# Nanobody mutations against ClpS

The target is ClpS, the ATP-dependent Clp protease adapter protein, from Pseudomonadota.

Target sequence: MATETHGDVVLEAEKSKLKPPPMFKVILLNDDFTPMDFVVAVLQTFFSMNREQATKIMLKVHMDGAGVCGVYTSDVATAKVEQVVTFARKHEHPLRCVMEET

Starting nanobody, numbered sequentially: QVQLVESGGGLVQAGGSLRLSCTASGRTSSNYNMAWFRQAPGKEREFLATVLWSNGRTYYMDSVKGRFTISRDKGKNTVYLQMDSLKPEDTAVYYCTAFEETPDIDFYWGQGTQVTVSS

This is the structural model for those sequences.
């Protein structure tokens, strides 16, 4: 969507109101080097999980190769990915975090 | 319902060893994995180790890696935690848990067994 004409404001406004923004999954990927405790800390810090929830997602990352941390709008998902990667590199971990449109 | 019964806890001196056991009974599936957690006084319950039931693959928290060993006996529906080089910091209630590999993991908990490590 997002066809915009300035002379047809009513039609364009109605189209905009009917189109929800795209949503993105934020995903942690498994690696053999990032400690399990660090993954739990990332989930608690950036995704507002309690320790039990974070442990569940950490286990999925290790068992399935990936774990979904949450679903957000593009801007929020991008910020989450950047925060996670920046934090991981500051602590010298290769943890990967990606986003994927749902 | 899955029921979990832990045993093997007790009092041990620092540097000693204990072996915990946990037997699952009731409705079970090949998708149940088993794990150990512990909870020290005033702290949150923390994950220690898990073993995948299908293939025997193990995962450990770094805090116990090298000192604790998780293993399983499929024929007895039993998981074990061998704890070596115990420290006073290991004093806690140890919980056995089971969980299915589902989109939303749910933990089924045992009643716990006390481990006390004296200095």
């Amino acid at each position: 969507m997002a066809t915009e004409t300035h002379g047809d404001v009513v039609l364009e406004a109605e189209k905009s109101k009917l189109k929800p923004p795209p949503m993105f999954k934020v995903i942690l990927l498994n690696d053999d080097f990032t400690p399990m405790d660090f993954v739990v800390a990332v989930l608690q810090t950036f995704f507002s999980m309690n320790r039990e929830q974070a442990t569940k997602i950490m286990l999925k990352v290790h068992m399935d190769g990936a774990g979904v941390c949450g679903v957000y709008t593009s801007d929020v998902a991008t910020a989450k990915v950047e925060q996670v990667v920046t934090f991981a590199r500051k602590h010298e971990h290769p943890l990967r975090c990606v986003m994927e449109e749902t | 319902q899955v029921q979990l019964v832990e045993s093997g806890g007790g009092l041990v001196q620092a540097g000693g060893s204990l072996r915990l056991s946990c037997t699952a009974s009731g409705r079970t599936s090949s998708n149940y994995n088993m794990a150990w957690f512990r909870q020290a006084p005033g702290k949150e319950r923390e994950f220690l180790a898990t073993v995948l039931w299908s293939n025997g693959r193990t995962y450990y928290m770094d805090s116990v890696k090298g000192r604790f060993t998780i293993s399983r006996d499929k024929g007895k529906n039993t998981v074990y935690l061998q704890m070596d080089s115990l420290k006073p910091e290991d004093t806690a209630v140890y919980y056995c848990t089971a969980f299915e590999e589902t989109p939303d993991i749910d933990f089924y908990w045992g009643q716990g067994t006390q481990v006390t490590v004296s200095s």

All structures and binding effects here are computed, and none of these nanobodies was made or tested.

## Design 1

Y59L + F107Y ranks far worse than the starting nanobody. In that structure, binder Y59 in CDR2 rests on target M36 and H62, and F107 in CDR3 lies against target E52, K56 and L59. The mutant has no reliable docked model, so we cannot tell whether losing one ring or adding a hydroxyl to the other matters more.

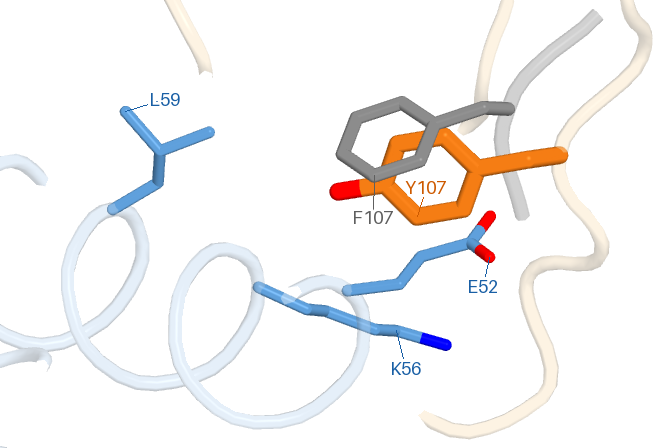
F107Y beside target E52, K56 and L59, with the old side chain gray, the new one orange and target residues blue. Throughout, dashed lines are the polar contacts of just the one model drawn; the discussion ignores those that don't recur across predictions.

## Design 2

T102I + I105Q is a large predicted loss. These CDR3 residues originally make backbone hydrogen bonds, T102 to target K60 and I105 to target K56, while I105 also leans on both lysines. Glutamine may suit their hydrocarbon stems poorly, but the mutant's placement is too uncertain to check.

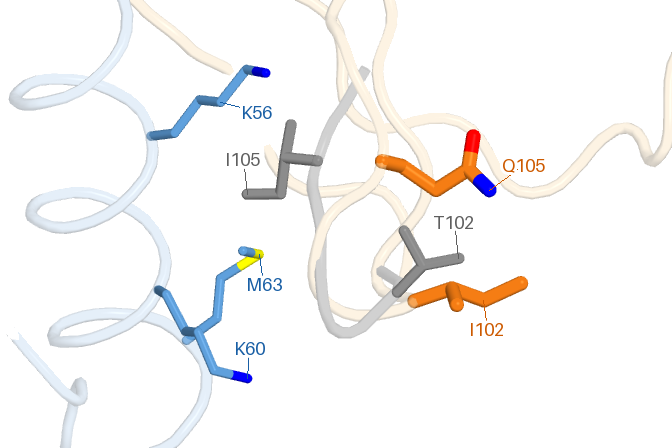
T102I and I105Q with target K56, K60 and M63.

## Design 3

F107V is predicted to bind far worse, and no dependable complex emerges. Valine is hydrophobic but short, and probably cannot span target E52, K56 and L59 as the phenyl ring does.

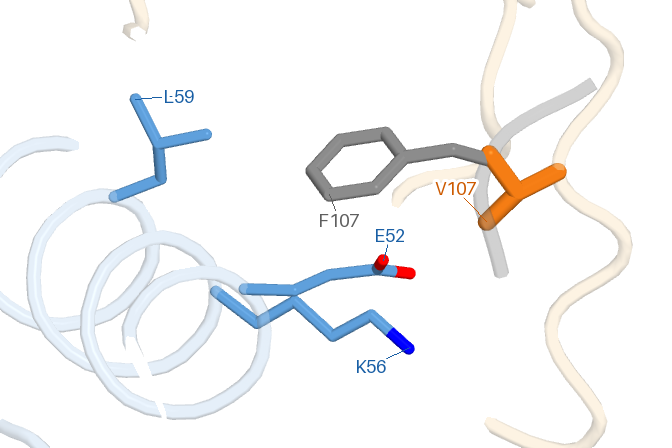
F107V, overlaid on the earlier pose, with target E52, K56 and L59.

## Design 4

With L52K + F99M, the nanobody ranks far worse and has no convincing docked position. L52 in CDR2 and F99 in CDR3 both normally touch target M63. Placing a charge by that nonpolar side chain or removing a rigid ring could each be costly.

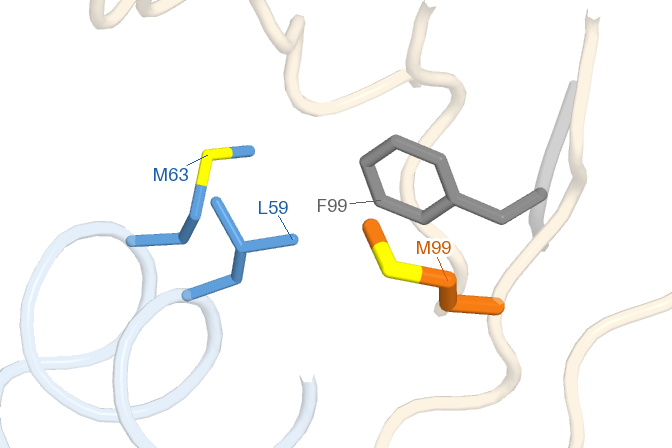
F99M near target L59 and M63.

## Design 5

F99W + E101S also gives a large predicted loss, with no trustworthy pose. Binder F99 sits against target M63, which E101 in CDR3 only grazes. Tryptophan may be too bulky here, though the serine's effect cannot be separated out.

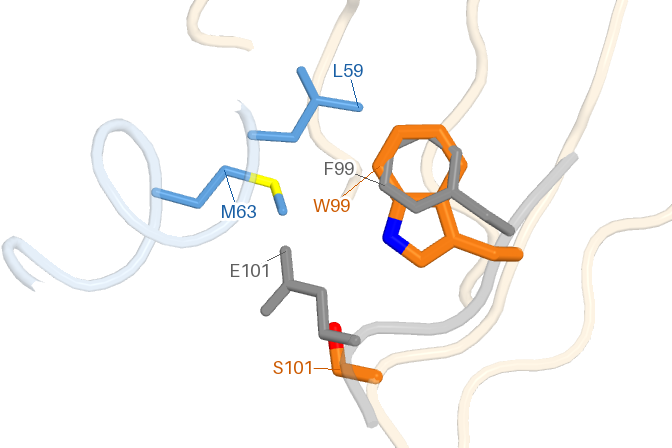
F99W and E101S, overlaid on the earlier pose, with target L59 and M63.

## Design 6

E101Y + I105L ranks far worse. It puts a large ring where the binder only skimmed target M63, and moves the side-chain branch that lay against target K56 and K60. The docking is too uncertain to show which change is responsible.

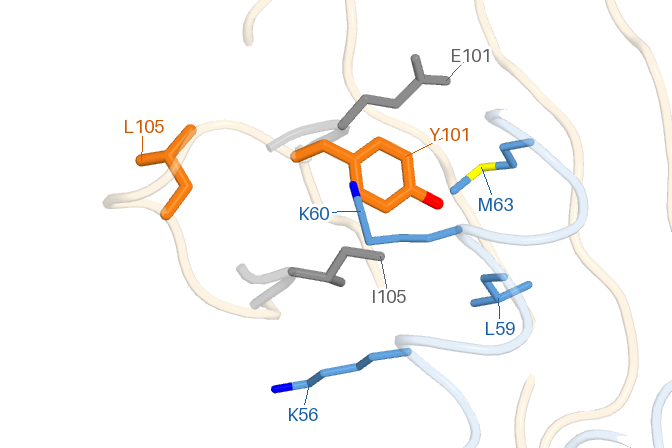
E101Y and I105L, overlaid on the earlier pose, with target K56, L59, K60 and M63.

## Design 7

M34L + F99Y is a predicted gain and becomes the running best. Binder Y99 keeps the phenylalanine's contact with target M63 and also reaches target L59, while position 34 in CDR1 makes no consistent target contact before or after. Fuller coverage of this hydrophobic pair is a plausible explanation, but L34 could contribute from within the fold.

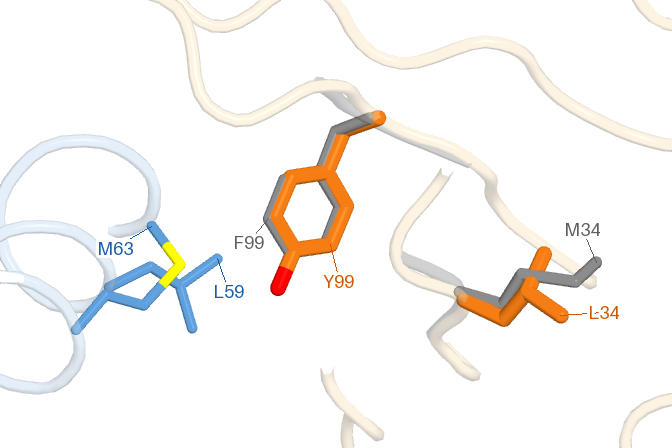
F99Y and M34L, with target L59 and M63.

## Design 8

Y59R + I105Q ranks far worse than the new running best and cannot be docked reliably. Arginine replaces the ring over target M36 and H62, and glutamine replaces the hydrocarbon against target K56 and K60. I105Q has now appeared in two large losses, though never alone.

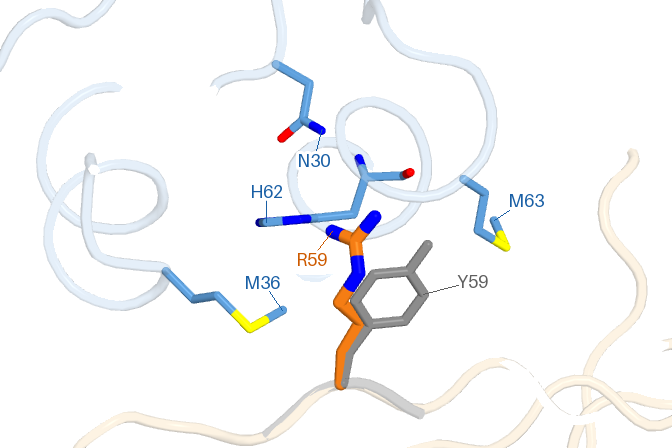
Y59R, overlaid on the earlier pose, with target N30, M36, H62 and M63.

## Design 9

L52D + D106E is predicted to bind worse. Binder D52 still touches target M63, and CDR3 position 106 still just brushes target K56. Binder Y59 picks up M63, while E101, which lies against it in the running best, loses that contact. A carboxylate is probably a poorer neighbor for methionine than leucine is.

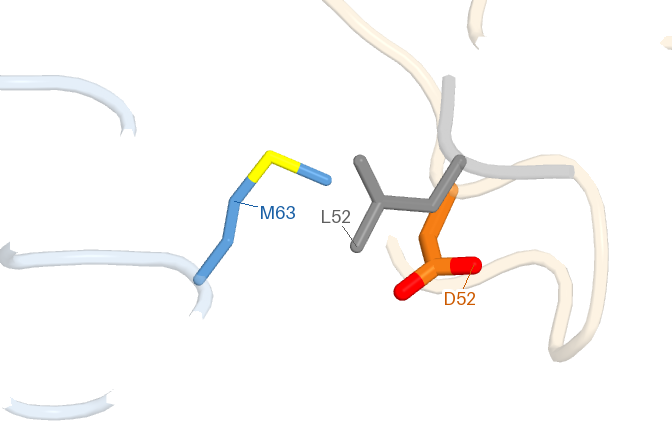
L52D beside target M63.

## Design 10

Y59L + I105D ranks worse. Binder L59 retains the contacts with target M36 and H62. D105 keeps the backbone bond to target K56 but no longer nestles against K56 and K60, and binder T102 loses its bond to K60. An acid might seem ideal between lysines, yet no salt bridge appears, suggesting that their nonpolar stems matter more here.

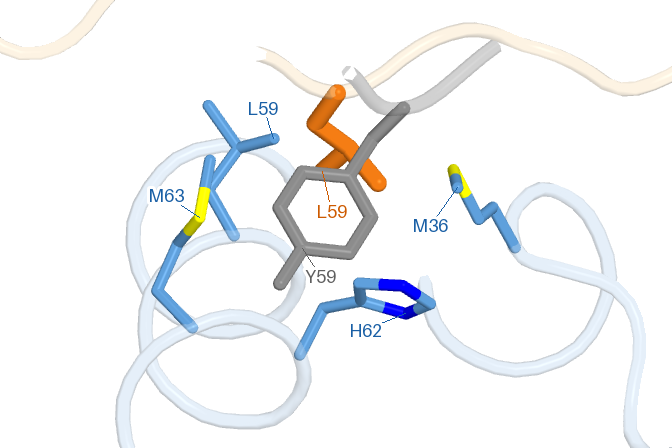
Y59L with target M36, L59, H62 and M63.

## Design 11

E101V + P103F leaves the ranking about level, so neither mutation is kept. Binder V101 touches target M63 as glutamate did. F103 in CDR3 makes a backbone hydrogen bond to target K60, which proline only grazed, but this brings no evident benefit.

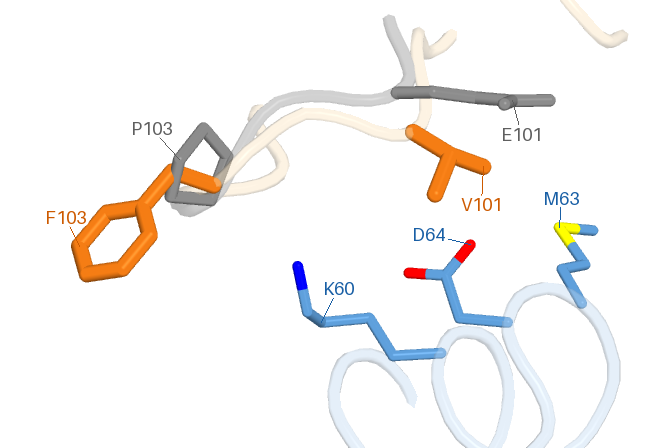
E101V and P103F with target K60, M63 and D64.

## Design 12

E101V alone is also predicted to be neutral. Valine preserves the contact with target M63, so the glutamate's charge seems dispensable. The similar result in design 11 suggests that P103F added little there.

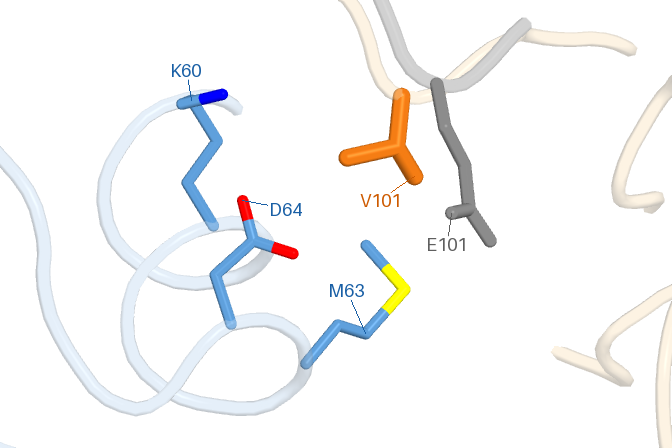
E101V with target K60, M63 and D64.

## Design 13

I105Y is a large predicted loss. The tyrosine still touches target K56, but loses the backbone bond to it and the contact with K60. Binder T102 also lets go of K60, E101 of target M63, and framework F47 of target M36, although Y59 gains M63. The ring appears too large for the isoleucine's place, disturbing the interface well beyond it.

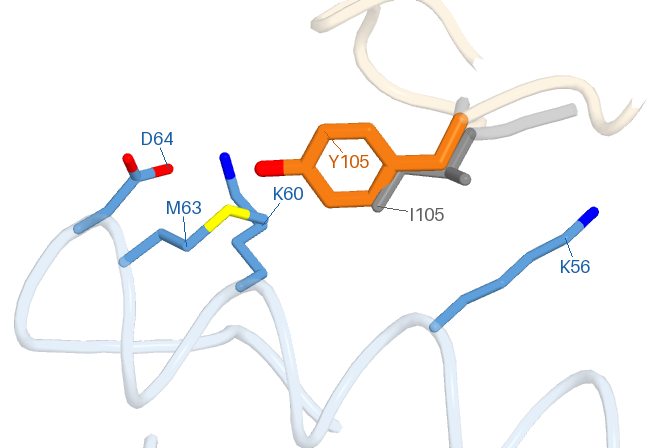
I105Y with target K56, K60, M63 and D64.

## Design 14

L52W + E101V ranks far worse. Binder W52 stays on target M63 and Y59 joins it, but V101 now only skims target K60, M63 and D64, and I105 stops leaning on K60. Since E101V alone was neutral, tryptophan is the likely cause, perhaps by crowding CDR3 away from the target.

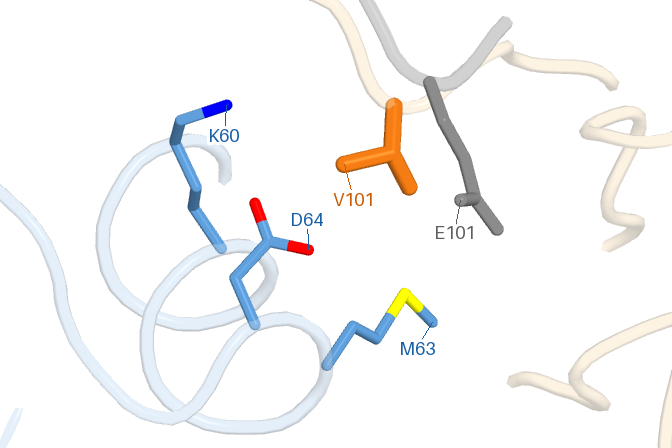
E101V in the double mutant, with target K60, M63 and D64.

## Design 15

R57K + D106E is predicted to bind better, and both mutations are carried forward. Binder position 57 in CDR2 has no persistent target contact as either residue, and E106 gives up the aspartate's faint touch on target K56. Both swaps preserve charge, and the contacts do not explain the gain.

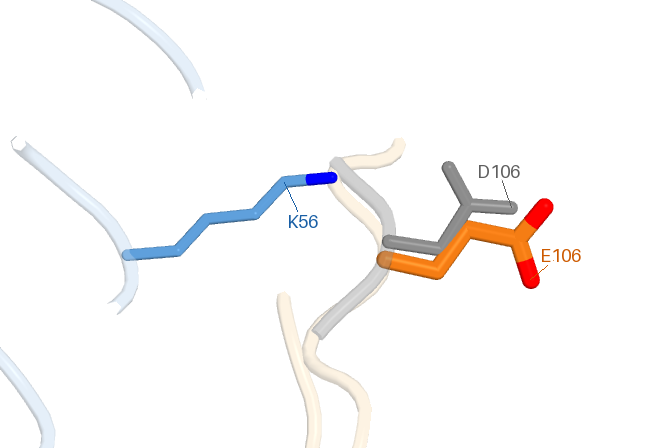
D106E with target K56.

## Design 16

P103Y + F107W ranks far worse than this updated running best. Binder Y103 grazes target K60 as proline did, and W107 meets the same target E52, K56 and L59, so the contacts offer no clear cause. Because a ring at 103 was tolerated in design 11, I suspect the larger indole at 107.

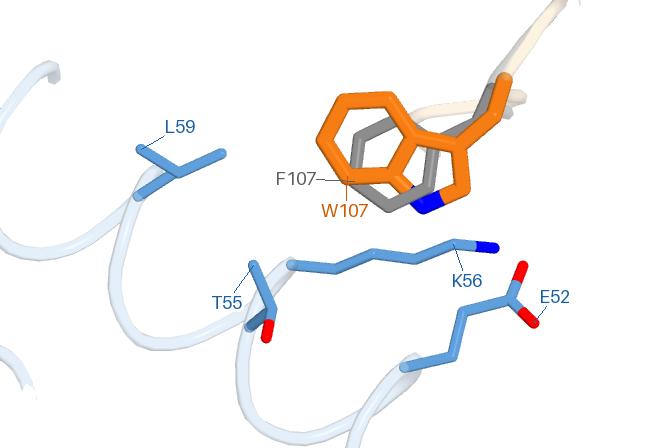
F107W against target E52, T55, K56 and L59.

## Design 17

N33M produces a large predicted loss, leaving no credible docked model. Binder N33 in CDR1 has only a glancing contact with target M63, yet it evidently matters. Its small polar side chain may support the neighboring loops or simply fit where methionine cannot.

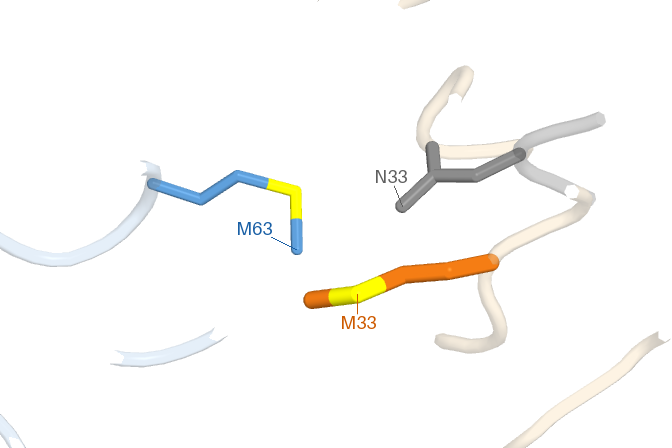
N33M near target M63.

## Design 18

N33H + L52F is predicted to bind far worse. Binder H33 still skims target M63, F52 rests on it, and I105 now reaches it too. However, binder Y59 loses a hydrogen bond to the backbone of target H62. Framework D62 gains a backbone bond to target D37, with their negative charges close together. The two added rings may be forcing the binder to shift.

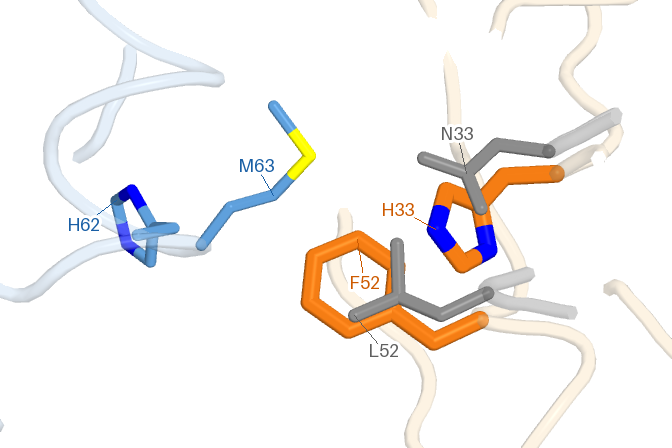
N33H and L52F with target H62 and M63.

## Design 19

E101N ranks better and becomes the running best. Binder N101 keeps the contact with target M63 and adds hydrogen bonds to target K60 and D64. A neutral amide can both donate and accept, which probably suits a spot between a lysine and an aspartate. Valine also removed the charge without a gain, so the new bonds are the likelier explanation.

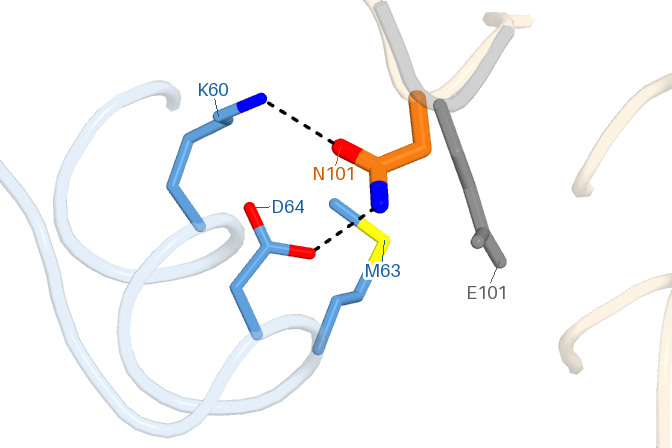
E101N with target K60, M63 and D64.

## What ClpS wants from a binder

The best design overall is design 19, which carries M34L + R57K + F99Y + E101N + D106E and is predicted to bind far better than the start.

Final sequence: QVQLVESGGGLVQAGGSLRLSCTASGRTSSNYNLAWFRQAPGKEREFLATVLWSNGKTYYMDSVKGRFTISRDKGKNTVYLQMDSLKPEDTAVYYCTAYENTPDIEFYWGQGTQVTVSS

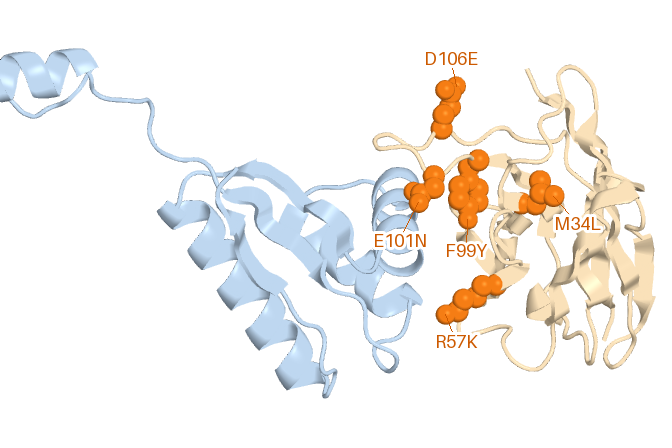
The whole final complex, with the target pale blue, the binder pale orange and the side chains that differ from the start as orange spheres.

The predictions favor a close, largely hydrophobic fit to a helical surface of ClpS. In the framework, binder F47 covers target M36, T55, M58 and L59, with F37 on T55, M61 on M36 and D37, and E44 and E46 against R51. These positions were never varied, so their preferences are untested.

Around target M63, the favored binder residues are leucine at 52, tyrosine at 99, which also reaches target L59, and asparagine at 101, which bonds to target K60 and D64. Binder Y59 supplies a ring over target M36 and H62 and a bond to the H62 backbone. Along target K56 and K60, the models favor isoleucine at 105 and intact backbone bonds from 102 and 105. Beside them, phenylalanine at 107 spans target E52, K56 and L59. L34, K57 and E106 arrived in paired mutations and make no steady target contact, so their individual value is unknown.

The predictions argue against shrinking binder position 107, enlarging 105 or replacing N33 with methionine. From paired mutations, they also caution against charge or rings at 52, polar residues at 105, loss of the ring at 59, and tryptophan at 99 or 107. Extra bulk generally fares poorly, whereas a small polar side chain with hydrogen-bond partners already in reach gives the best-explained predicted gain.